# Editing a helical minibinder against a sensor histidine kinase

The starting design was a 65-residue minibinder that laid two helices against its target, a two-component sensor histidine kinase from Planctomycetota (the sequence may cover just one domain). All structures and binding outcomes described here were computed, not measured.

Target sequence: MSHLWIDPNSCESLAILVESVASVLLTQNPAPICLEVDIDSSIKLPANPNQTVDLIRSMVIQAVAEMTDGGELTITAVDAPGGLELEVADTGRAVELRETRIPFAVAAVGARIHWQNCPQGGAAATVVFRPEQGAARIAA

Starting binder sequence: SIIEKIKPPLYYLLFVIRQMKREVKKKLAANDDDDDDDAEEYEEIIKELKNLQLFIQKIIQFLNQ

A model of the two together, with the target as the first chain:
């Protein structure tokens, strides 16, 4: 937490928090991984700041572990009718070759997660938040 | 330390570069002319910004040592 370039307790934007957490994690890994973040700036944190940081960290660490020689990490989010969806896509191994375990951070916020292969190679993990958790209600 | 003072600006620079890439991608998507030389220039700018991201990441990785 103290190594983040943004104070997560003062951050309301999911896009900015993802940028801070993921960017730092990628510099702690020697593999050359290019980060892409495509999240609308109006999307708020889906949980309290600490839970959101833990979730982002867990998802990024799992994806980075699949790209030992480098690659691309793409993080997107969309406010869907079924709830906020946060996707972390990598250019690593196919899902069938991975140990896909539900991170505690995902379970802790009551969200669901699923994995799928990307058409051009690699895989994506998608976290689906429940609709009442799609807002930053816990900031109060 | 001086190292801890220069890392936050480098992370902010990475953030700015990603925002610039996103803006260029929006311009590329709005350009619906297949024969437009501007589209090829936008694609090259995106590639150069990706390379710059990796270079700055290497600098930070070196500072972490």
């Amino acid at each position: 937490m103290s190594h983040l370039w943004i104070d997560p307790n003062s951050c309301e934007s999911l896009a900015i928090l993802v940028e801070s957490v993921a960017s730092v994690l990628l510099t702690q890994n020697p593999a050359p991984i290019c980060l892409e973040v495509d999240i609308d700036s109006s999307i708020k944190l889906p949980a309290n700041p600490n839970q959101t940081v833990d979730l982002i960290r867990s998802m990024v660490i799992q994806a980075v572990a699949e790209m030992t020689d480098g690659g691309e990490l793409t993080i997107t989010a969309v406010d869907a009718p079924g709830g906020l969806e946060l996707e972390v896509a990598d250019t690593g191994r196919a899902v069938e070759l991975r140990e896909t375990r539900i991170p505690f951070a995902v379970a802790a916020v009551g969200a669901r997660i699923h994995w799928q292969n990307c058409p051009q190679g690699g895989a994506a993990a998608t976290v689906v938040f429940r609709p009442e958790q799609g807002a930053a209600r816990i900031a109060a | 330390s001086i190292i801890e003072k220069i890392k936050p600006p480098l992370y902010y620079l990475l953030f700015v570069i990603r925002q610039m890439k996103r803006e260029v991608k929006k311009k590329l998507a709005a350009n619906d002319d297949d024969d437009d030389d501007d589209a090829e220039e936008y694609e090259e700018i995106i590639k150069e910004l990706k390379n710059l991201q990796l270079f700055i990441q290497k600098i930070i990785q070196f500072l972490n040592q």

On the binder's first helix, Tyr11 and Phe15 rested against target Trp5 and a target helix carrying Glu19, Ser23, Val24 and Thr27. Further along, binder Arg18, Lys21, Arg22 and Lys25 formed salt bridges with an acidic patch made of target Glu19, Glu36 and Asp38. The second helix ran along the target strand containing Ile33 to Leu35. There binder Leu54 supplied nonpolar packing, binder Lys50 paired with target Glu72, and amide side chains hydrogen-bonded to the target backbone.

## Trial 1: F15V and L54W

The edits F15V and L54W came out far behind the starting design in the prediction. Binder Phe15 had rested on target Trp5, Ile16 and Glu19, and binder Leu54 on target Pro32, Ile33 and Cys34. The variant could not be placed reliably. Valine may have left a gap, or tryptophan may have crowded the strand.

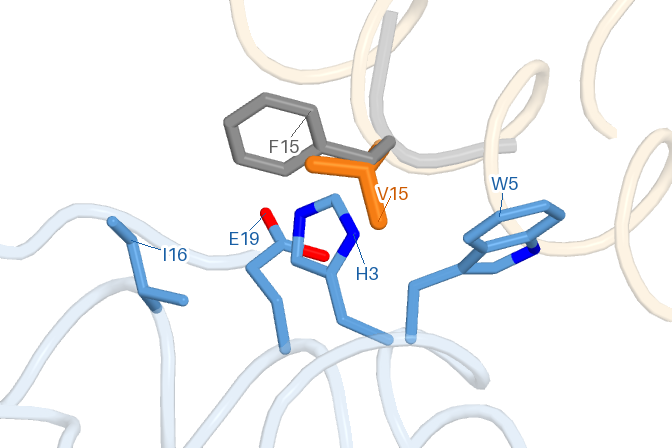
F15V beside target Trp5, Ile16 and Glu19, with the old side chain gray, the new one orange and target residues blue. Only one of the repeated predictions is pictured each time, with dashes for its possible hydrogen bonds; the text goes by what most predictions agree on, which may be fewer bonds.

## Trial 2: R18Y and I60V

Together, R18Y and I60V were predicted to be strongly deleterious. Binder Tyr18 kept arginine's packing against target Glu19 and Leu35 but lost the salt bridge to Glu19. Binder Val60 still touched target Thr27, as isoleucine had. Either the missing charge pair or valine's smaller surface could have been responsible.

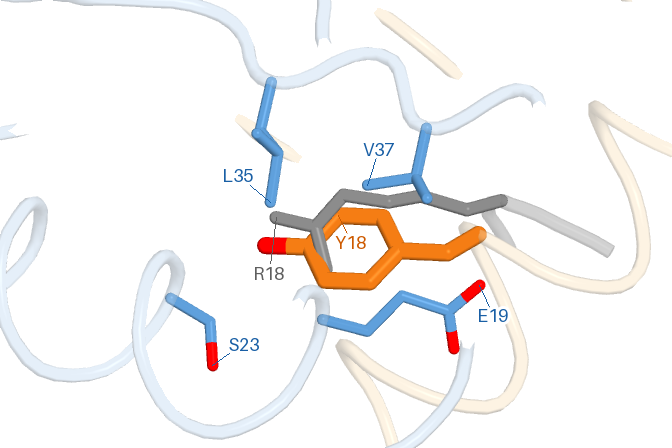
R18Y with target Glu19, Ser23, Leu35 and Val37.

## Trial 3: Y11S and R18Y

With Y11S and R18Y, the design ranked much lower. Binder Ser11 hydrogen-bonded to target Trp5, Thr27 and the Ser23 backbone, but lacked the ring's packing against target Ser23 and Val24. The salt bridges from binder positions 18 and 50 also disappeared. New hydrogen bonds apparently could not make up for these losses.

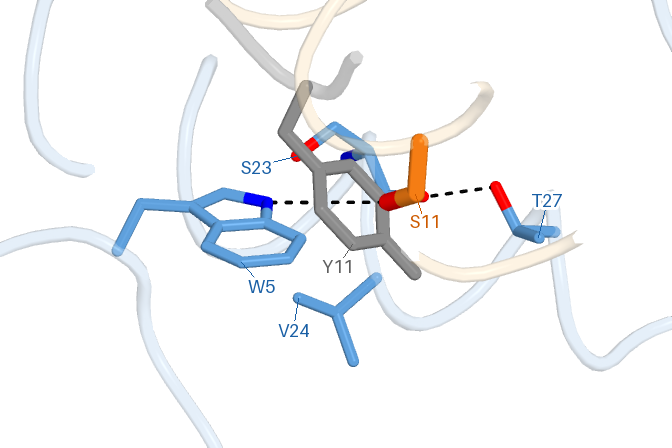
Y11S with target Trp5, Ser23, Val24 and Thr27.

## Trial 4: F15L, R22V and K50V

The combination of F15L, R22V and K50V was predicted to be neutral and was not kept. Binder Leu15 still met target Trp5 and Glu19, though not Ile16. The valines gave up salt bridges to target Asp38 and Glu72, while binder Lys21 gained a hydrogen bond to the target Leu35 backbone. Those charge pairs seemed dispensable here, and leucine a passable substitute for the ring.

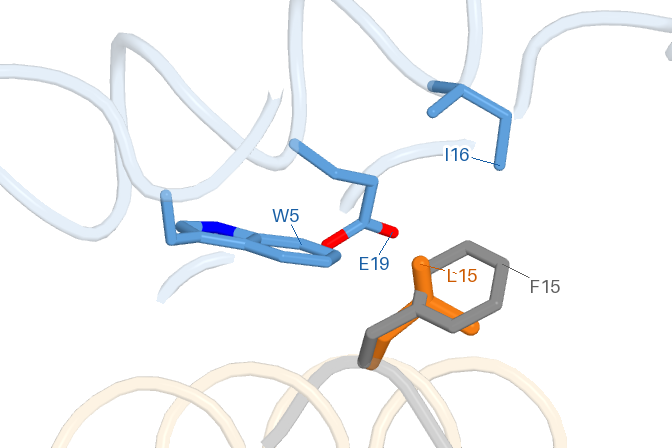
F15L with target Trp5, Ile16 and Glu19.

## Trial 5: Y11F, R18Y and N64H

A variant carrying Y11F, R18Y and N64H was predicted to bind better and became the best design so far. Binder Phe11 lost tyrosine's hydrogen bond to target Thr27, stayed packed against target Ser23, Val24 and Thr27, and touched target Leu4 instead of Trp5. Binder Tyr18 exchanged the salt bridge for a hydrogen bond to target Ser23. Binder His64 lost asparagine's bond to the target Thr27 backbone.

Burying a hydroxyl costs its interactions with water, so phenylalanine may have suited this patch better. Tyr18 had also appeared in two much lower-ranked variants, which suggested that its companions mattered.

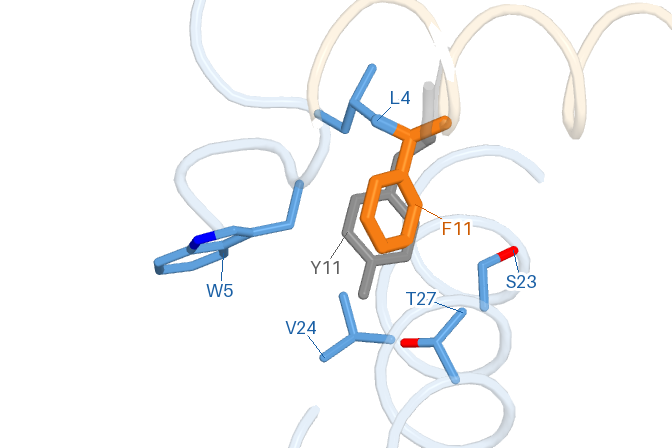
Y11F with target Leu4, Trp5, Ser23, Val24 and Thr27.

## Trial 6: P8N, Y12M and L14S

Introducing P8N, Y12M and L14S was expected to reduce affinity sharply relative to the trial 5 design, and no dependable binding mode emerged. The old contacts did not explain this: binder Pro8 and Tyr12 had no stable partners, and binder Leu14 only grazed target Ser23 and Thr27. The edits may have disturbed the first helix itself.

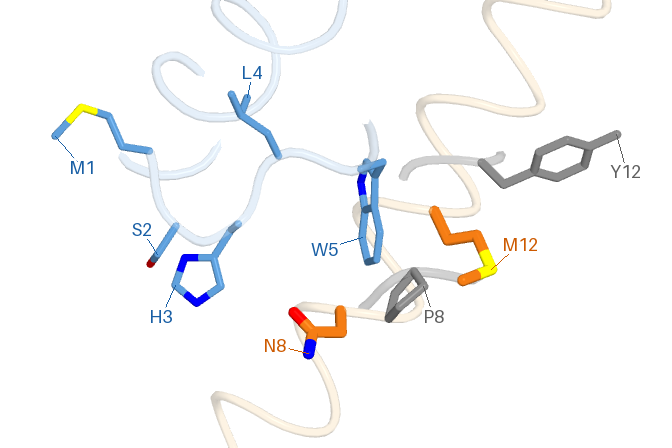
P8N and Y12M with target Met1 through Trp5.

## Trial 7: Y12F and H64Q

The pair Y12F and H64Q came out ahead in the prediction, and both edits were carried forward. Neither old side chain had held a lasting contact with the target. Binder Phe12 now lay against target Trp5, and binder Gln64 hydrogen-bonded to the target Thr27 backbone. The aromatic packing, the flexible amide's reach, or both may have helped.

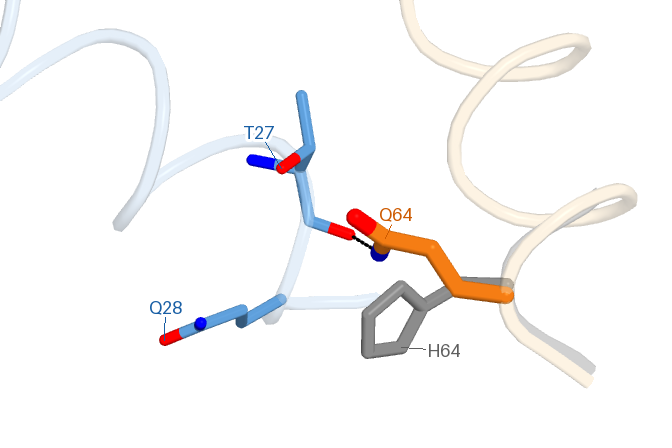
H64Q with target Thr27 and Gln28.

## Trial 8: K21N and R22T

After K21N and R22T, the design ranked far below the best design so far. Binder Lys21 had bonded to the target Leu35 backbone, whereas asparagine found no stable partner. Binder Arg22 had by now come to pair with target Glu19 and bond to the target Val37 backbone; threonine kept only the backbone bond. Shorter, uncharged side chains probably fitted this acidic region poorly, although contacts also shifted elsewhere.

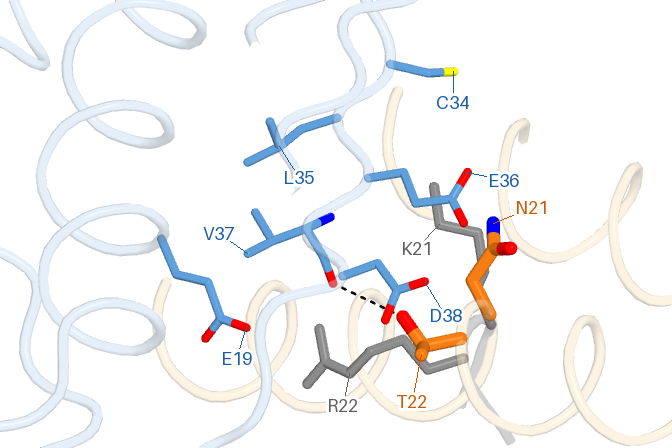
R22T and K21N with target Glu19 and Cys34 through Asp38.

## Trial 9: F11Y and Y18R

The reversions F11Y and Y18R were predicted to be deleterious. Binder Tyr11 regained its hydrogen bond to target Thr27, and binder Arg18 its salt bridge to target Glu19. However, binder Arg22 lost its own bridge to that glutamate, and binder Lys21 let go of the target Leu35 backbone. The arginines may have competed for one partner, leaving little net gain from the restored charge.

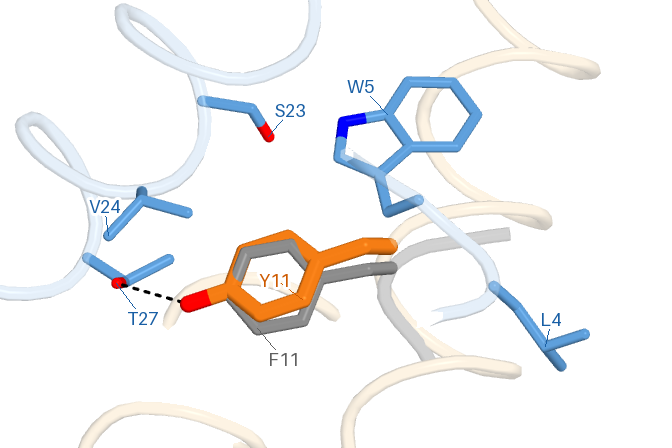
F11Y with target Leu4, Trp5, Ser23, Val24 and Thr27.

## Trial 10: L14T, Y18F and Q64T

With L14T, Y18F and Q64T, the binder was predicted to bind much worse, and its position became uncertain. Binder Phe18 lacked the hydroxyl that had bonded to target Ser23, and binder Thr64 was perhaps too short to reach the target Thr27 backbone. Binder Leu14 had no persistent target contact, but a beta-branched threonine there could have weakened the helix.

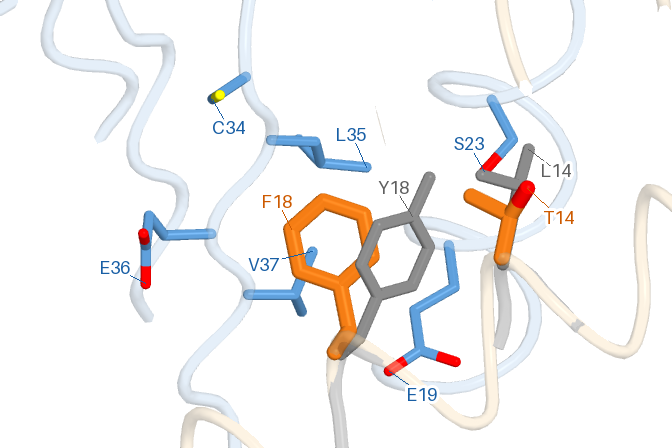
Y18F and L14T, laid onto the earlier design's pose, with target Glu19, Ser23 and Leu35.

## Trial 11: F15V and Q57V

The variant with F15V and Q57V ranked lower. Binder Val15 still touched target Trp5 and Glu19 but no longer reached Ser20. At binder position 57, a hydrogen bond to the target Ile33 backbone gave way to packing against target Thr27. Valine has neither the ring's breadth nor glutamine's polar tip, and either loss could have mattered.

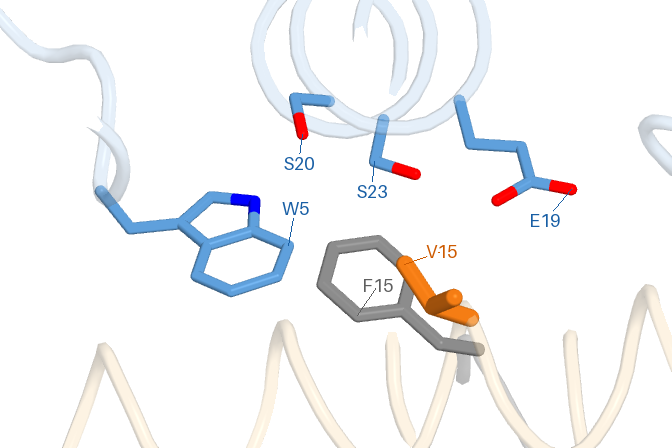
F15V with target Trp5, Glu19, Ser20 and Ser23.

## Trial 12: R22N, K25E and Q53I

Combining R22N, K25E and Q53I left the design far behind in the prediction, without a convincing bound arrangement. Binder Arg22 and Lys25 had paired with target Glu19 and Glu36, and binder Gln53 had touched target Cys34. Both positive charges were removed, and the new glutamate would plausibly have repelled target Glu36.

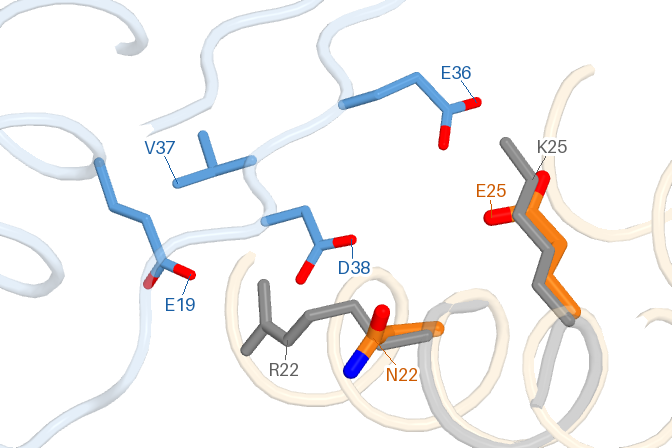
R22N and K25E, laid onto the earlier design's pose, with target Glu19, Glu36, Val37 and Asp38.

## Trial 13: E4F, F15A and K50E

The edits E4F, F15A and K50E were expected to reduce affinity greatly. Binder Ala15 only brushed target Glu19, where the ring had also covered target Trp5 and Ser20. Binder Glu50 stayed against target Cys34 but put a negative charge beside target Glu72, replacing a salt bridge with likely repulsion. Binder Phe4, at a previously unengaged position, added only a glancing contact with target Leu4.

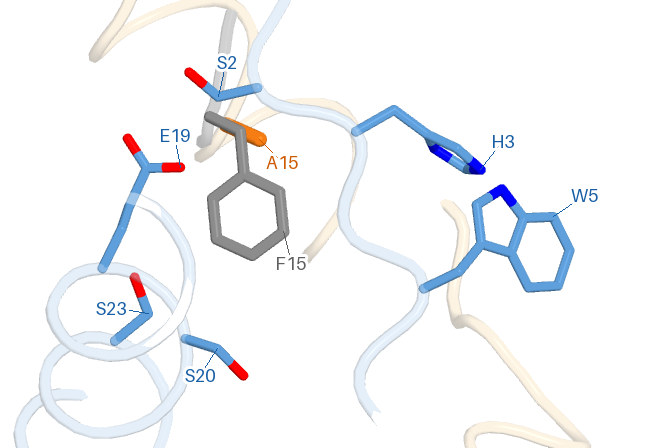
F15A with target Trp5, Glu19, Ser20 and Ser23.

## Trial 14: K7N and K21L

Making K7N and K21L was predicted to be highly deleterious, and the complex could not be modelled with confidence. Binder Lys7 had scarcely reached target Leu4, while binder Lys21 had bonded to the target Leu35 backbone. Leucine's side chain cannot make that bond. Like trial 8, this pointed toward a role for the lysine without isolating it.

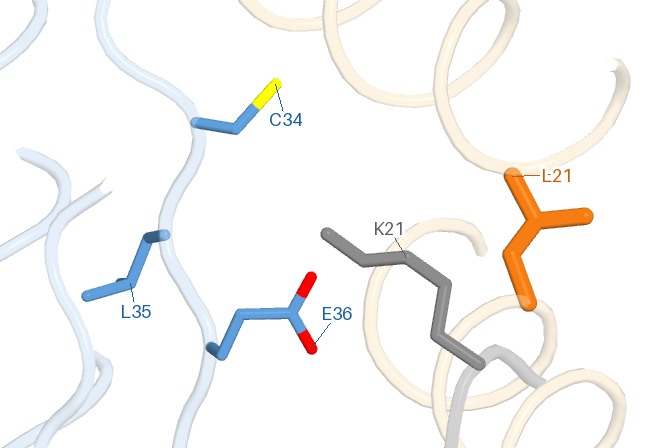
K21L, laid onto the earlier design's pose, with target Cys34, Leu35 and Glu36.

## Trial 15: Q53E and Q61K

Together, Q53E and Q61K were expected to enhance affinity, and both joined the best design so far. Binder Glu53 kept the contact with target Cys34 and added a hydrogen bond to the target Leu35 backbone. Binder Lys61 remained against target Thr27 and bonded to the backbone of target Asn29 and Ala31, where glutamine had engaged Leu26 and Asn29. Meanwhile, binder Tyr18 switched from hydrogen-bonding with target Ser23 to packing against it.

A carboxylate accepts hydrogen bonds from backbone NH groups and lysine donates them to carbonyls, so each edit may have suited its stretch of exposed backbone.

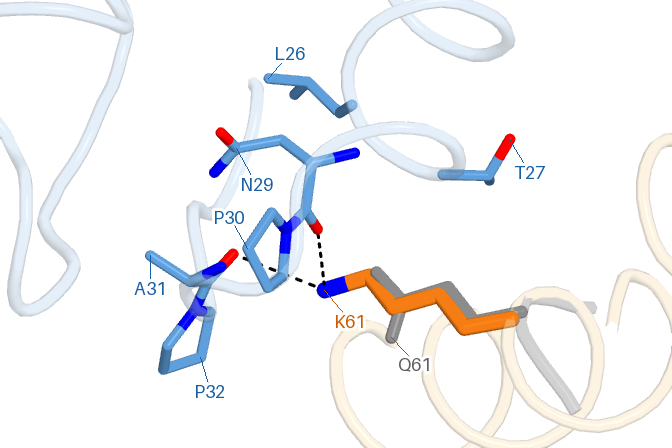
Q61K with target Leu26, Thr27, Asn29 and Ala31.

## Trial 16: F11Y and E53D

With F11Y and E53D, the design ranked much lower than the trial 15 design. Binder Tyr11 added contact with target Trp5 and a hydrogen bond to target Thr27. Binder Asp53 kept the backbone bond but lost the packing against target Cys34, and binder Arg22 lost its links to target Glu19 and Val37. The shorter acid or the added hydroxyl may have shifted how the helices sat.

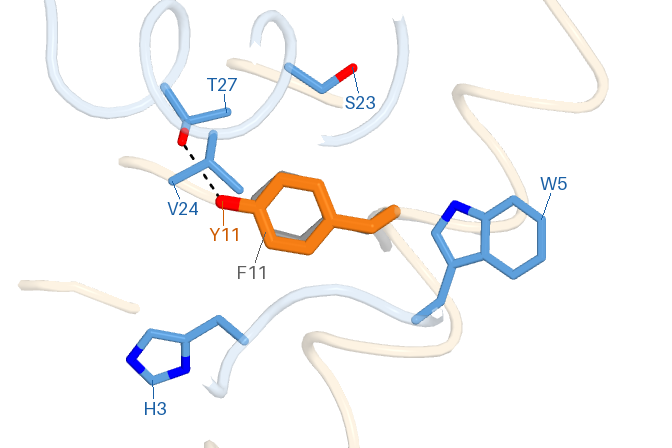
F11Y with target Trp5, Ser23, Val24 and Thr27.

## Trial 17: F11H and L14S

A design bearing F11H and L14S was predicted to bind far worse and had no well-defined placement. Histidine put a more polar ring where binder Phe11 had covered target Ser23, Val24 and Thr27. Binder Leu14 had lacked a regular target partner, yet every variant that made it polar fell far behind, hinting at a structural role.

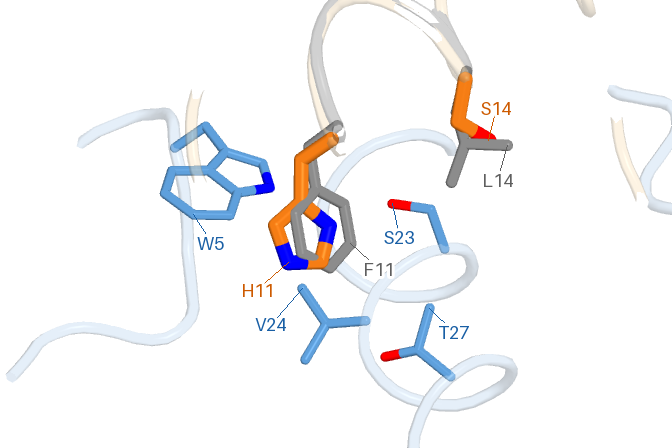
F11H and L14S, laid onto the earlier design's pose, with target Trp5, Ser23, Val24 and Thr27.

## Trial 18: F15Q, R22F and K25G

The set F15Q, R22F and K25G came out far behind in the prediction, with no trustworthy model of the complex. It removed the binder ring covering target Trp5, Glu19 and Ser20, along with the charges that paired with target Glu19 and Glu36. Glycine may also have loosened the helix.

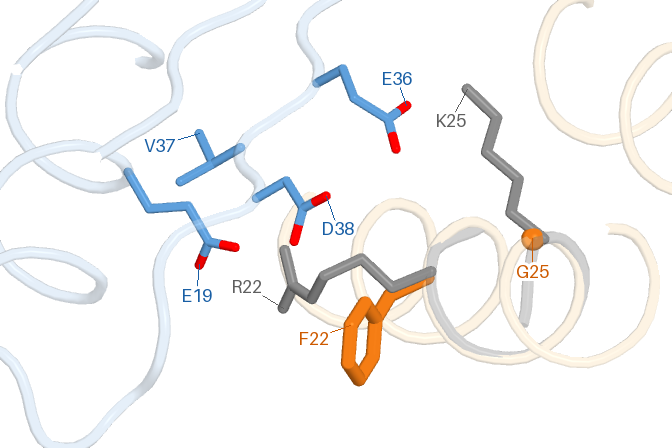
R22F and K25G, laid onto the earlier design's pose, with target Glu19, Glu36, Val37 and Asp38.

## Trial 19: K7R, Y18E and I60M

Jointly, K7R, Y18E and I60M were predicted to be severely deleterious, and the binding mode was unresolved. Binder Tyr18 had lain across target Glu19, Ser23 and Leu35, so glutamate probably sacrificed packing and brought like charges together. Binder Lys7 had skimmed target Trp5 and binder Ile60 had rested on target Thr27; their replacement may also have contributed.

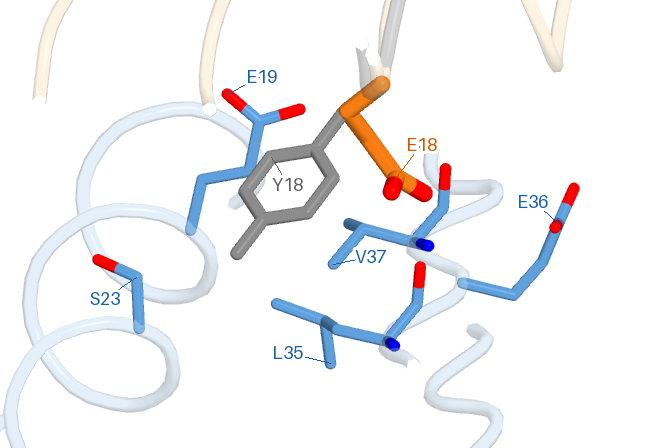
Y18E, laid onto the earlier design's pose, with target Glu19, Ser23, Leu35 and Glu36.

## The final design and what the target wants

The best design overall came from trial 15 and carried Y11F, Y12F, R18Y, Q53E, Q61K and N64Q. It ranked far higher than the start, and its interface was predicted with confidence.

Final binder sequence: SIIEKIKPPLFFLLFVIYQMKREVKKKLAANDDDDDDDAEEYEEIIKELKNLELFIQKIIKFLQQ

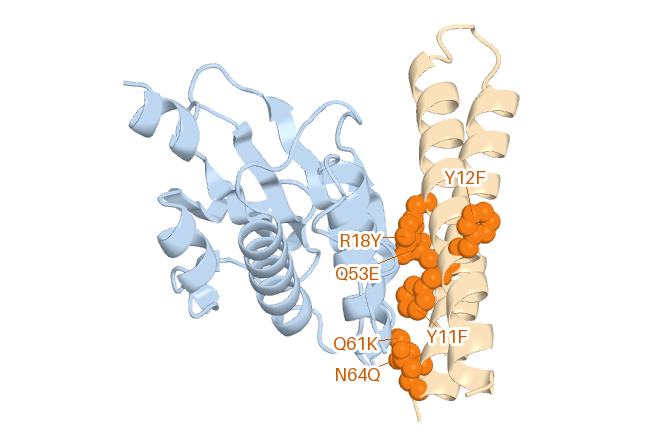
The whole final complex, with the target pale blue, the binder pale orange and side chains that differ from the start as orange spheres.

Every trial combined edits, so preferences at single positions remained inferences. Against the target helix and Trp5, the predictions favored broad, largely nonpolar binder side chains: Phe11, Phe15 (or possibly leucine) and Tyr18. Beside the target's acidic patch and strand, they favored long, basic residues at binder positions 21, 22 and 25, although one neutral variant did without Arg22.

On the binder's second helix, the favored design kept Leu54 against target Pro32 to Cys34, Ile60 against target Thr27, and Lys50 near target Glu72. Binder Glu53, Gln57, Lys61 and Gln64 supplied polar groups with enough reach to bond to the target backbone.

The predictions went against variants with small or polar residues at binder positions 11 and 15, polar replacements for binder Leu14, or acids at binder positions 18, 25 and 50, facing the target's own carboxylates. An extra hydrogen bond or salt bridge was no guarantee of a higher rank when neighboring contacts were lost.